Scientist: The nanobody covers a surface where a helix lies beside strands and loops, mixing acidic side chains with aromatic and aliphatic ones. The target is a protein containing a HicB-like antitoxin domain.

Target sequence: MLDTNKREFYVVIERDEDGYYVGEVPQLKACYSQGETIDELMSNIKEVIELCLEEETNVNLPGFVGIQKVVI

Starting nanobody: QVQLVESGGGLVQAGGSLRLSCAASESISSIYSMGWFRQAPGPEREFVATILLTNDRTYYRNSVKGRFTISRDNAKNTVYLQMNNMKPEDTAVYYCAARYASSPRRAEDADYWGQGTQVTVSS

Predicted structure:
């Protein structure tokens, strides 16, 4: 049986007081990492996502719907 | 359930060096990140340094960049913090921390802690 579905995750990125890019995945519990560049962050966060999925303990998170921008 | 044991703390004069060690009770190859936090008098532990054990990338608090270096030795299941050009403001209890599935930004995010080792820098 082939699994043709690709899992997609969002990474919310901010810059911390030490100048690192910090990313968190709202779809998974406690899934975050950092990097000196956005590319490095994405490399690290992909590893964290894979670890979180192997744990299967992230099933307690509320259903994720999306990320919406609000301008004020 | 990993146990972490710090060593290498002590008294040092300003400008001096110390090397802290954090020995893990099991192979660190299964741990995503290990790092160091410190606590001066006060309630909060402050991030110092972390190493991602999957790729050896390292991250430091700005106030220690260029002075402190985190590294690891997989054969000994140990992570090190080399502290050079030490300053009185580096005085604190230093704690080793580990996290299996992420790289913690805050003390409450760590999965496991050591008991701490005192570092005192005299002027």
């Amino acid at each position: 049986m082939l699994d043709t579905n690709k899992r997609e995750f969002y990474v919310v990125i901010e810059r911390d007081e030490d100048g690192y890019y910090v990313g968190e995945v709202p779809q998974l519990k406690a899934c975050y990492s950092q990097g000196e560049t956005i590319d490095e962050l994405m490399s690290n966060i992909k590893e964290v996502i894979e670890l979180c999925l192997e744990e299967e303990t992230n099933v307690n998170l509320p259903g994720f719907v999306g990320i919406q921008k609000v301008v004020i | 359930q990993v146990q972490l044991v710090e060593s290498g703390g002590g008294l040092v004069q300003a400008g001096g060096s110390l090397r802290l060690s954090c020995a893990a009770s099991e192979s660190i190859s299964s741990i995503y990140s290990m790092g160091w936090f410190r606590q001066a008098p006060g309630p909060e532990r402050e991030f110092v340094a972390t190493i991602l054990l999957t790729n050896d990338r390292t991250y430091y608090r700005n106030s220690v960049k260029g002075r402190f270096t985190i590294s690891r030795d997989n054969a000994k299941n140990t992570v090190y913090l080399q502290m050079n050009n030490m300053k009185p403001e580096d005085t604190a209890v230093y704690y080793c921390a580990a996290r299996y599935a992420s790289s913690p930004r805050r003390a409450e995010d760590a999965d496991y802690w050591g008991q701490g080792t005192q570092v005192t820098v005299s002027s």

Numbering runs sequentially along each chain, without an antibody scheme. What holds the two together?

Colleague: The structures and binding changes here all come from computer prediction, with nothing measured at the bench. In CDR1, binder Y32 lies against the target helix. In CDR2, L52, T54, N55, R57 and Y59 line up along target E40, S43, N44 and E47, while the neighbouring framework reaches target E17, D18 and Y20. Each mutant is built from and compared with the template, the best design so far.

Scientist: Take L52->V, Y59->H and S102->G. Binder L52 rests on target N44, and S102, in CDR3, grazes target A30. Y59 packs against target Y20, Q34, G35 and E40, and hydrogen-bonds to E40 and N44.

Colleague: Computed binding goes down, and the mutant has no reliable placement on the target. Histidine may be too short to replace tyrosine's contacts, but the three swaps can't be separated.

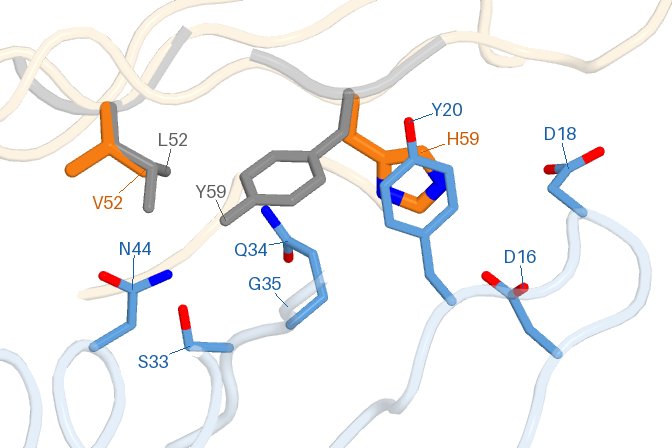
Y59->H and L52->V near target Y20, Q34, G35 and N44, with old side chains gray, new ones orange and target residues blue. These views use one predicted model apiece and draw its polar contacts as dashes; the text counts only contacts that most of the models share.

Scientist: What about Y32->E, Y59->T and R105->K? Binder Y32 covers target V48 and L51 and hydrogen-bonds to S33 and the N44 backbone. R105, in CDR3, has no lasting partner.

Colleague: These are expected to hurt badly, leaving no dependable pose. Two interface rings vanish, and glutamate probably sits poorly against hydrophobic V48 and L51.

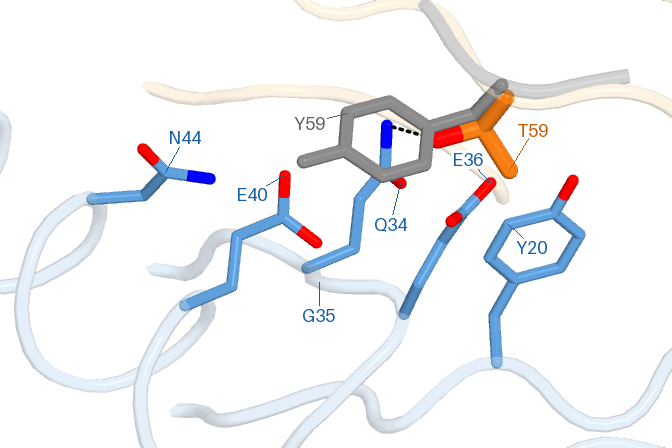
Y59->T beside target Y20, Q34, E40 and N44.

Scientist: Then T54->S, S102->R and S103->A? Binder T54 hydrogen-bonds to target E47, S102 skims A30, and S103 touches nothing consistently.

Colleague: Computed binding drops. S54 keeps the E47 bond, R102 leans on target A30, A103 brushes target Y32, and binder N62 gains a hydrogen bond to the target's D18 backbone. Those contacts don't explain the decline.

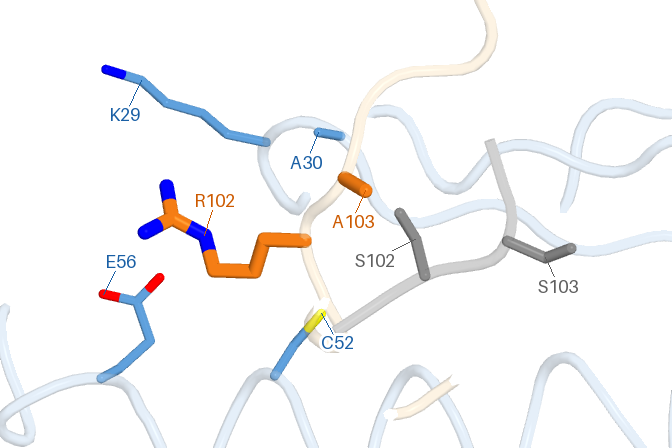
S102->R and S103->A near target K29, A30 and C52, with the old binder overlaid on the new pose.

Scientist: And Y59->D alone, replacing the tyrosine that spans target Y20, Q34, G35, E40 and N44?

Colleague: That one swap sends computed binding far down, and no convincing complex forms in the model. Aspartate likely fails to fill the ring's space while bringing negative charge near target E40.

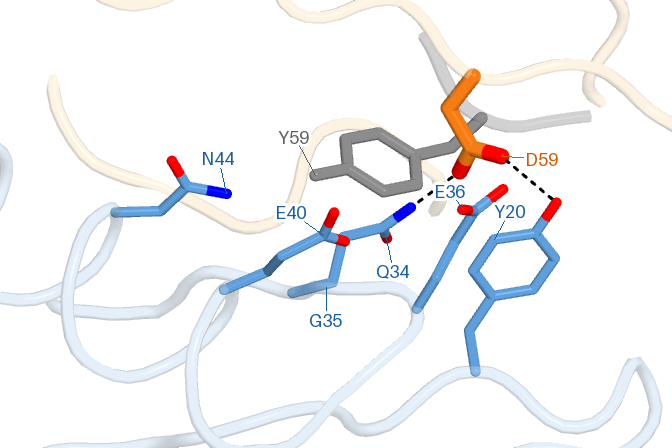
Y59->D with target Y20, Q34, E36, E40 and N44.

Scientist: Consider L52->F, R57->M, Y59->E and R105->H. Binder R57 lies along target E40 and hydrogen-bonds to S43 and N44. L52 and Y59 also meet N44, while R105 is unengaged.

Colleague: The set is expected to hurt severely, and its placement is uncertain. Methionine can't reproduce arginine's hydrogen bonds, and glutamate may repel E40, though neither is tested alone.

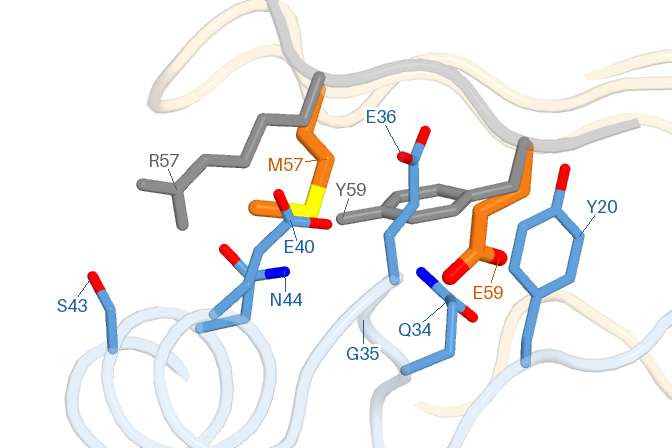
Y59->E and R57->M, overlaid on the earlier pose, near target E40, S43 and N44.

Scientist: How about L52->K, S103->G and R105->L? Of those, only L52 has a steady contact, with target N44.

Colleague: Computed binding falls steeply, with no trustworthy pose. Even on an acidic target, added positive charge needs a suitable place. Lysine may fit poorly at 52, or the CDR3 swaps may disturb that loop.

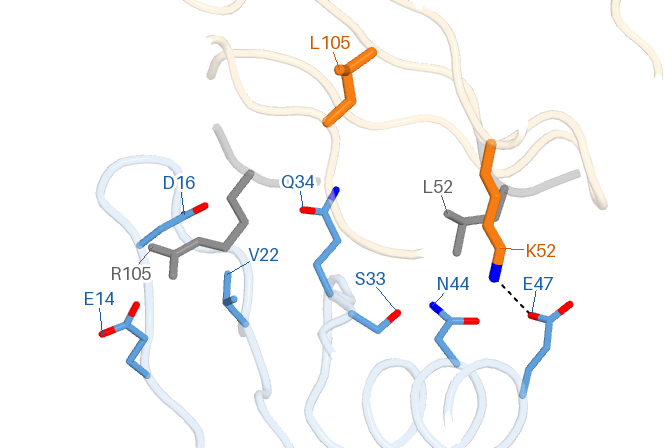
L52->K and R105->L with target D16, Q34, N44 and E47.

Scientist: What does I31->F do? That CDR1 isoleucine has no regular contact with the target.

Colleague: Computed binding goes up, so this mutant becomes the template. F31 makes no steady contact either, but binder R105 gains a salt bridge to target D16. The effect looks indirect, perhaps through how the loops settle.

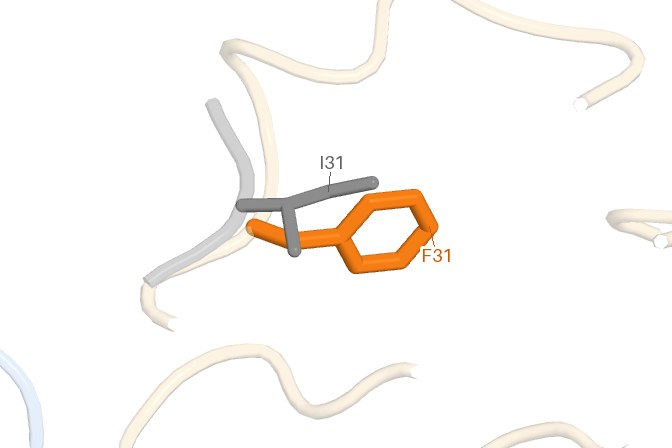
I31->F, with no target residue near enough to be drawn.

Scientist: Now Y32->F, L52->P, A101->I and P104->L. Binder Y32 bonds to target S33 and covers V48 and L51. L52 meets target N44, A101 rests on L51, and P104 grazes the target's own Y32.

Colleague: Together they are expected to hurt a great deal, and the model finds no secure pose. Phenylalanine lacks the bonding hydroxyl, proline could distort CDR2, and isoleucine could crowd L51. Any might contribute.

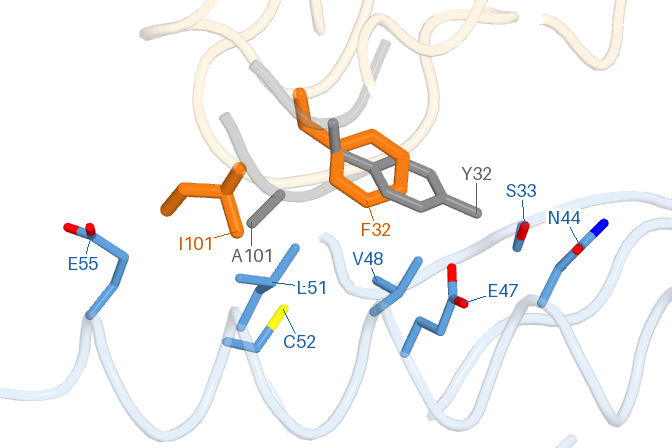
Y32->F and A101->I near target S33, V48 and L51.

Scientist: And S102->L by itself? In this template the serine hydrogen-bonds to the target's A30 backbone and packs against target Y32.

Colleague: Down goes computed binding, by a wide margin, with no credible placement left. Leucine removes a hydroxyl and adds bulk. The earlier arginine mutant also loses ground, so I suspect space is limited here.

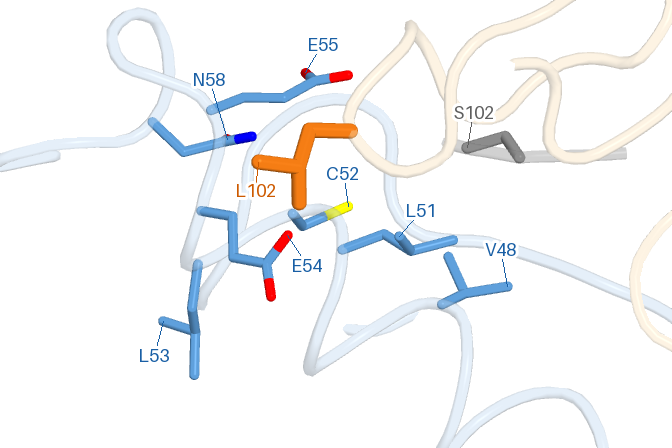
S102->L, overlaid on the earlier pose, near target V48, L51, C52 and E55.

Scientist: What of S102->G, S103->P and A110->V? S102 holds target A30 and Y32. S103 now pairs backbone to backbone with target Y32 and hydrogen-bonds to Q34. A110 has no stable contact.

Colleague: They are expected to help, and all three enter the template. G102 just reaches target V48, P103 packs across target Y32, S33 and Q34, and V110 stays uninvolved. Binder Y32 trades its S33 hydrogen bond for one to target E47, R57 gains one to S43, and A101 meets E55. Glycine beside proline may shape a better-fitting turn, though no swap is isolated. Since glycine also lacks a hydroxyl, leucine's problem was more likely bulk.

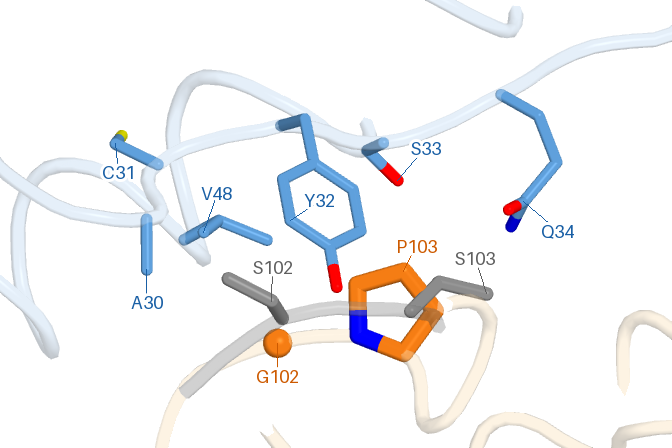
S103->P and S102->G with target Y32, S33, Q34 and V48.

Scientist: Take F31->S, L52->T, R99->Q and P103->S. F31 has no steady partner, L52 sits on target N44, and P103 covers target Y32 through Q34. R99 hydrogen-bonds to target Y32 and the A30 backbone.

Colleague: Computed binding goes down sharply. Q99 keeps only the Y32 bond, while S31, T52 and S103 merely brush the target. Binder Y32 loses target E47 and V48. Binder Y100 picks up target L51 and E55, but that apparently can't offset the looser fit elsewhere.

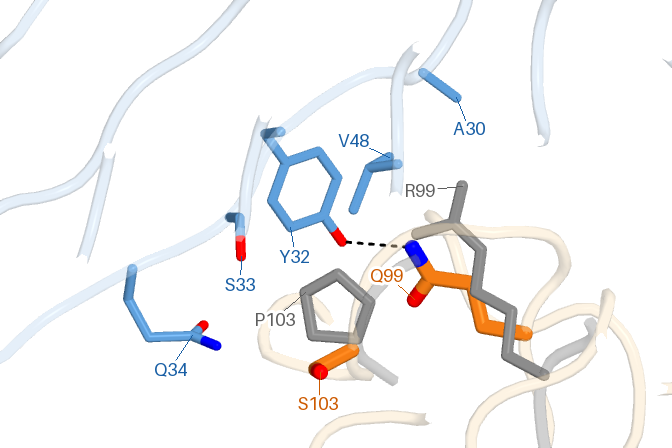
P103->S and R99->Q near target A30, Y32 and Q34.

Scientist: What about L52->I, Y59->D, R99->E and R105->E? L52 and Y59 meet target N44, R99 holds A30 and Y32, and R105 now forms salt bridges with target D16 and D18.

Colleague: Expect them to hurt heavily, as the prediction settles on no clear pose. Three new acids face an already acidic surface, so repulsion is plausible. Y59->D is also very damaging alone in the earlier prediction.

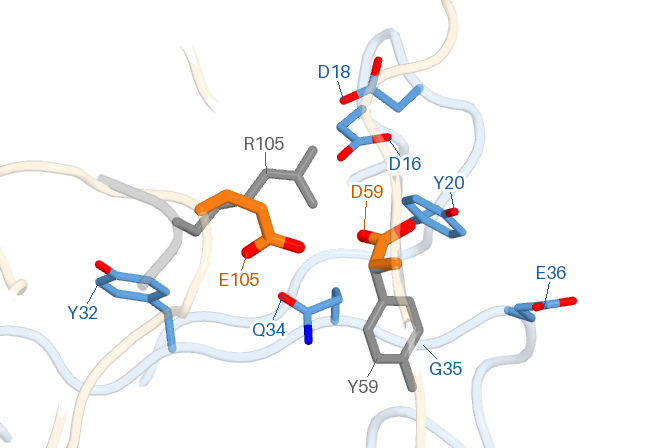
Y59->D and R105->E, overlaid on the earlier pose, with target D16, D18 and Y20.

Scientist: Then Y32->N, R105->F and D109->Y? Binder Y32 bonds to target E47 and covers V48 and L51, R105 pairs with D16 and D18, and D109 packs against and hydrogen-bonds to target Y32.

Colleague: There is a large fall in computed binding, without a reliable pose. Asparagine offers little hydrophobic cover, phenylalanine can't form salt bridges, and tyrosine may be too big at 109. Their shares are unknown.

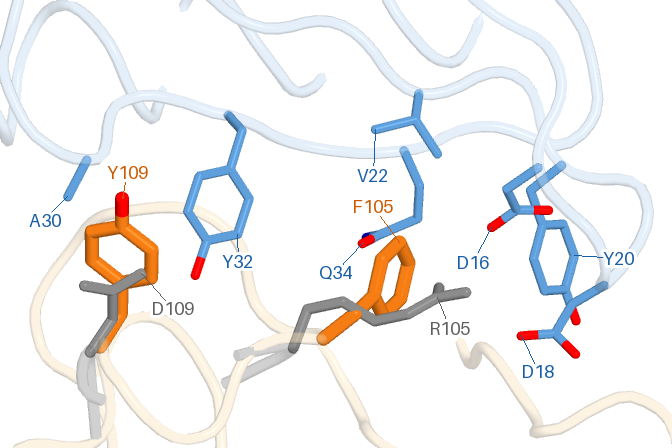
R105->F and D109->Y, overlaid on the earlier pose, near target D16, D18 and Y32.

Scientist: Consider M34->W, T54->S, Y100->S and P104->T. Binder M34 and P104 lack steady contacts, T54 bonds to target E47, and Y100 grazes target L51 and E55.

Colleague: Computed binding rises, and the template takes all four. S54 retains E47, S100 still grazes L51 and E55, and W34 and T104 have no steady partners. P103 even loses target S33, so the contacts leave this gain unexplained. T54->S appears in both a losing and a winning mutant, so it earns no credit of its own.

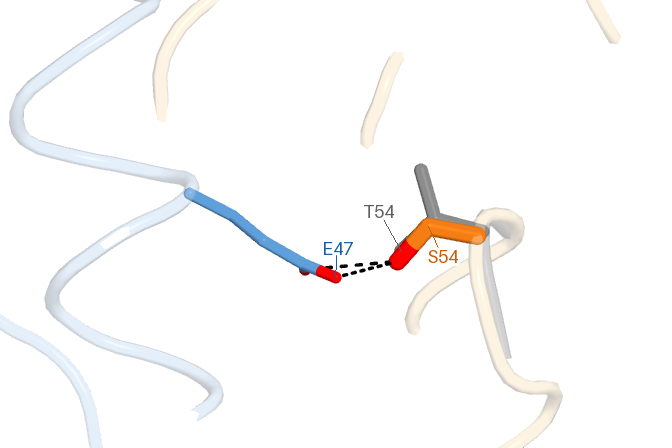
T54->S beside target E47.

Scientist: How do Y32->S, Y59->R and D109->G fare? Binder Y32 lies on target E47, V48 and L51, Y59 stretches from Y20 to N44, and D109 holds target Y32.

Colleague: They are expected to hurt greatly, and the pose is unresolved. Arginine might seem suited to target E40, but it probably can't make up for losing two rings and D109's side chain.

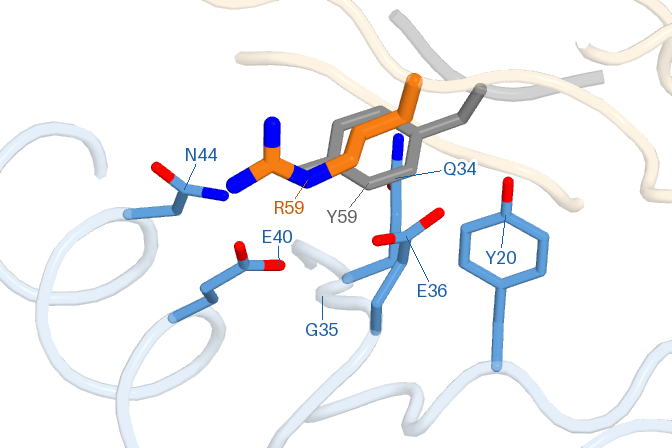
Y59->R near target Y20, Q34, E40 and N44.

Scientist: And Y59->L alone? The tyrosine still packs on target Y20, Q34, G35 and E40, with hydrogen bonds to E40 and N44.

Colleague: Computed binding goes far down. Leucine keeps the packing against Y20 and Q34 but none of the rest, and binder R57 loses its bonds to target S43 and N44. Hydrophobic contact alone seems insufficient: tyrosine's reach and hydroxyl probably support the neighbouring bonds too.

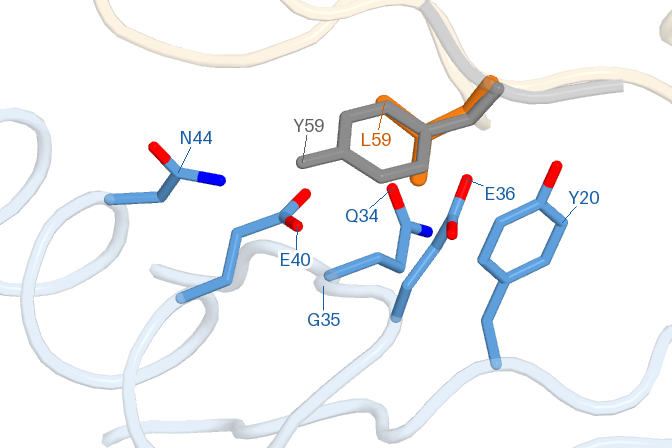
Y59->L with target Y20, Q34, G35, E40 and N44.

Scientist: What about Y32->K, N55->S, Y59->N and R105->F? Binder Y32 covers the helix at target E47, V48 and L51, N55 and Y59 both bond to N44, and R105 pairs with D16 and D18.

Colleague: This combination is expected to hurt substantially, and no placement is dependable. It likely weakens the helix packing, the N44 bonds and the charge pairing at once.

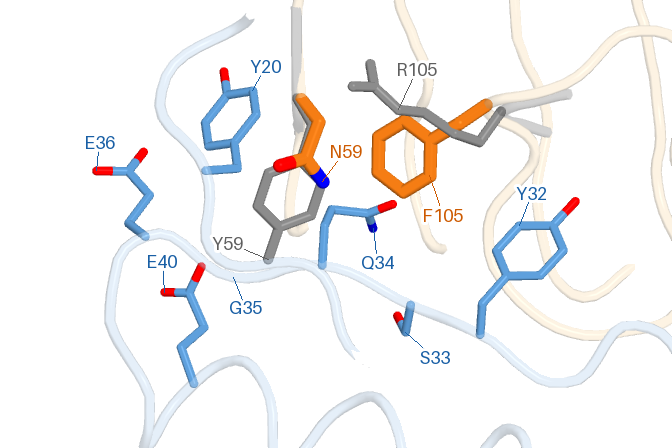
Y59->N and R105->F, overlaid on the earlier pose, near target Y20, Q34 and E40.

Scientist: Which design comes out best overall?

Colleague: The template carrying I31->F, M34->W, T54->S, Y100->S, S102->G, S103->P, P104->T and A110->V. Its computed binding is far above the start's and its interface is confidently predicted, though whether it really binds is unknown.

Its sequence: QVQLVESGGGLVQAGGSLRLSCAASESISSFYSWGWFRQAPGPEREFVATILLSNDRTYYRNSVKGRFTISRDNAKNTVYLQMNNMKPEDTAVYYCAARSAGPTRRAEDVDYWGQGTQVTVSS

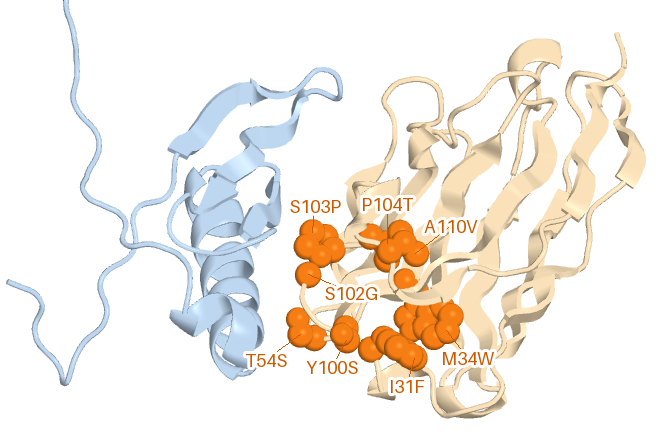
The whole final complex, with the target pale blue, the binder pale orange and side chains that differ from the start as orange spheres.

Scientist: So what does this target want from a binder?

Colleague: The predictions most clearly favor tyrosine at binder 59, packing against target Y20, Q34 and G35 while bonding to E40 and N44. Around it they favor L52, N55 and R57 meeting N44, and a small hydroxyl side chain at 54 for E47. Binder Y32 supplies a ring for target V48 and L51 and a bond to E47, although it is only ever swapped in company.

In CDR3, the favored design has a small residue at 102 beside proline at 103, with R99 and D109 bonding to target Y32. R105 pairs with target D16 and D18, and R106 with E24. Phenylalanine at 31 is expected to help indirectly.

The predictions argue against replacing either interface tyrosine, putting bulk at 102, or placing acids opposite target D16, D18 and E40.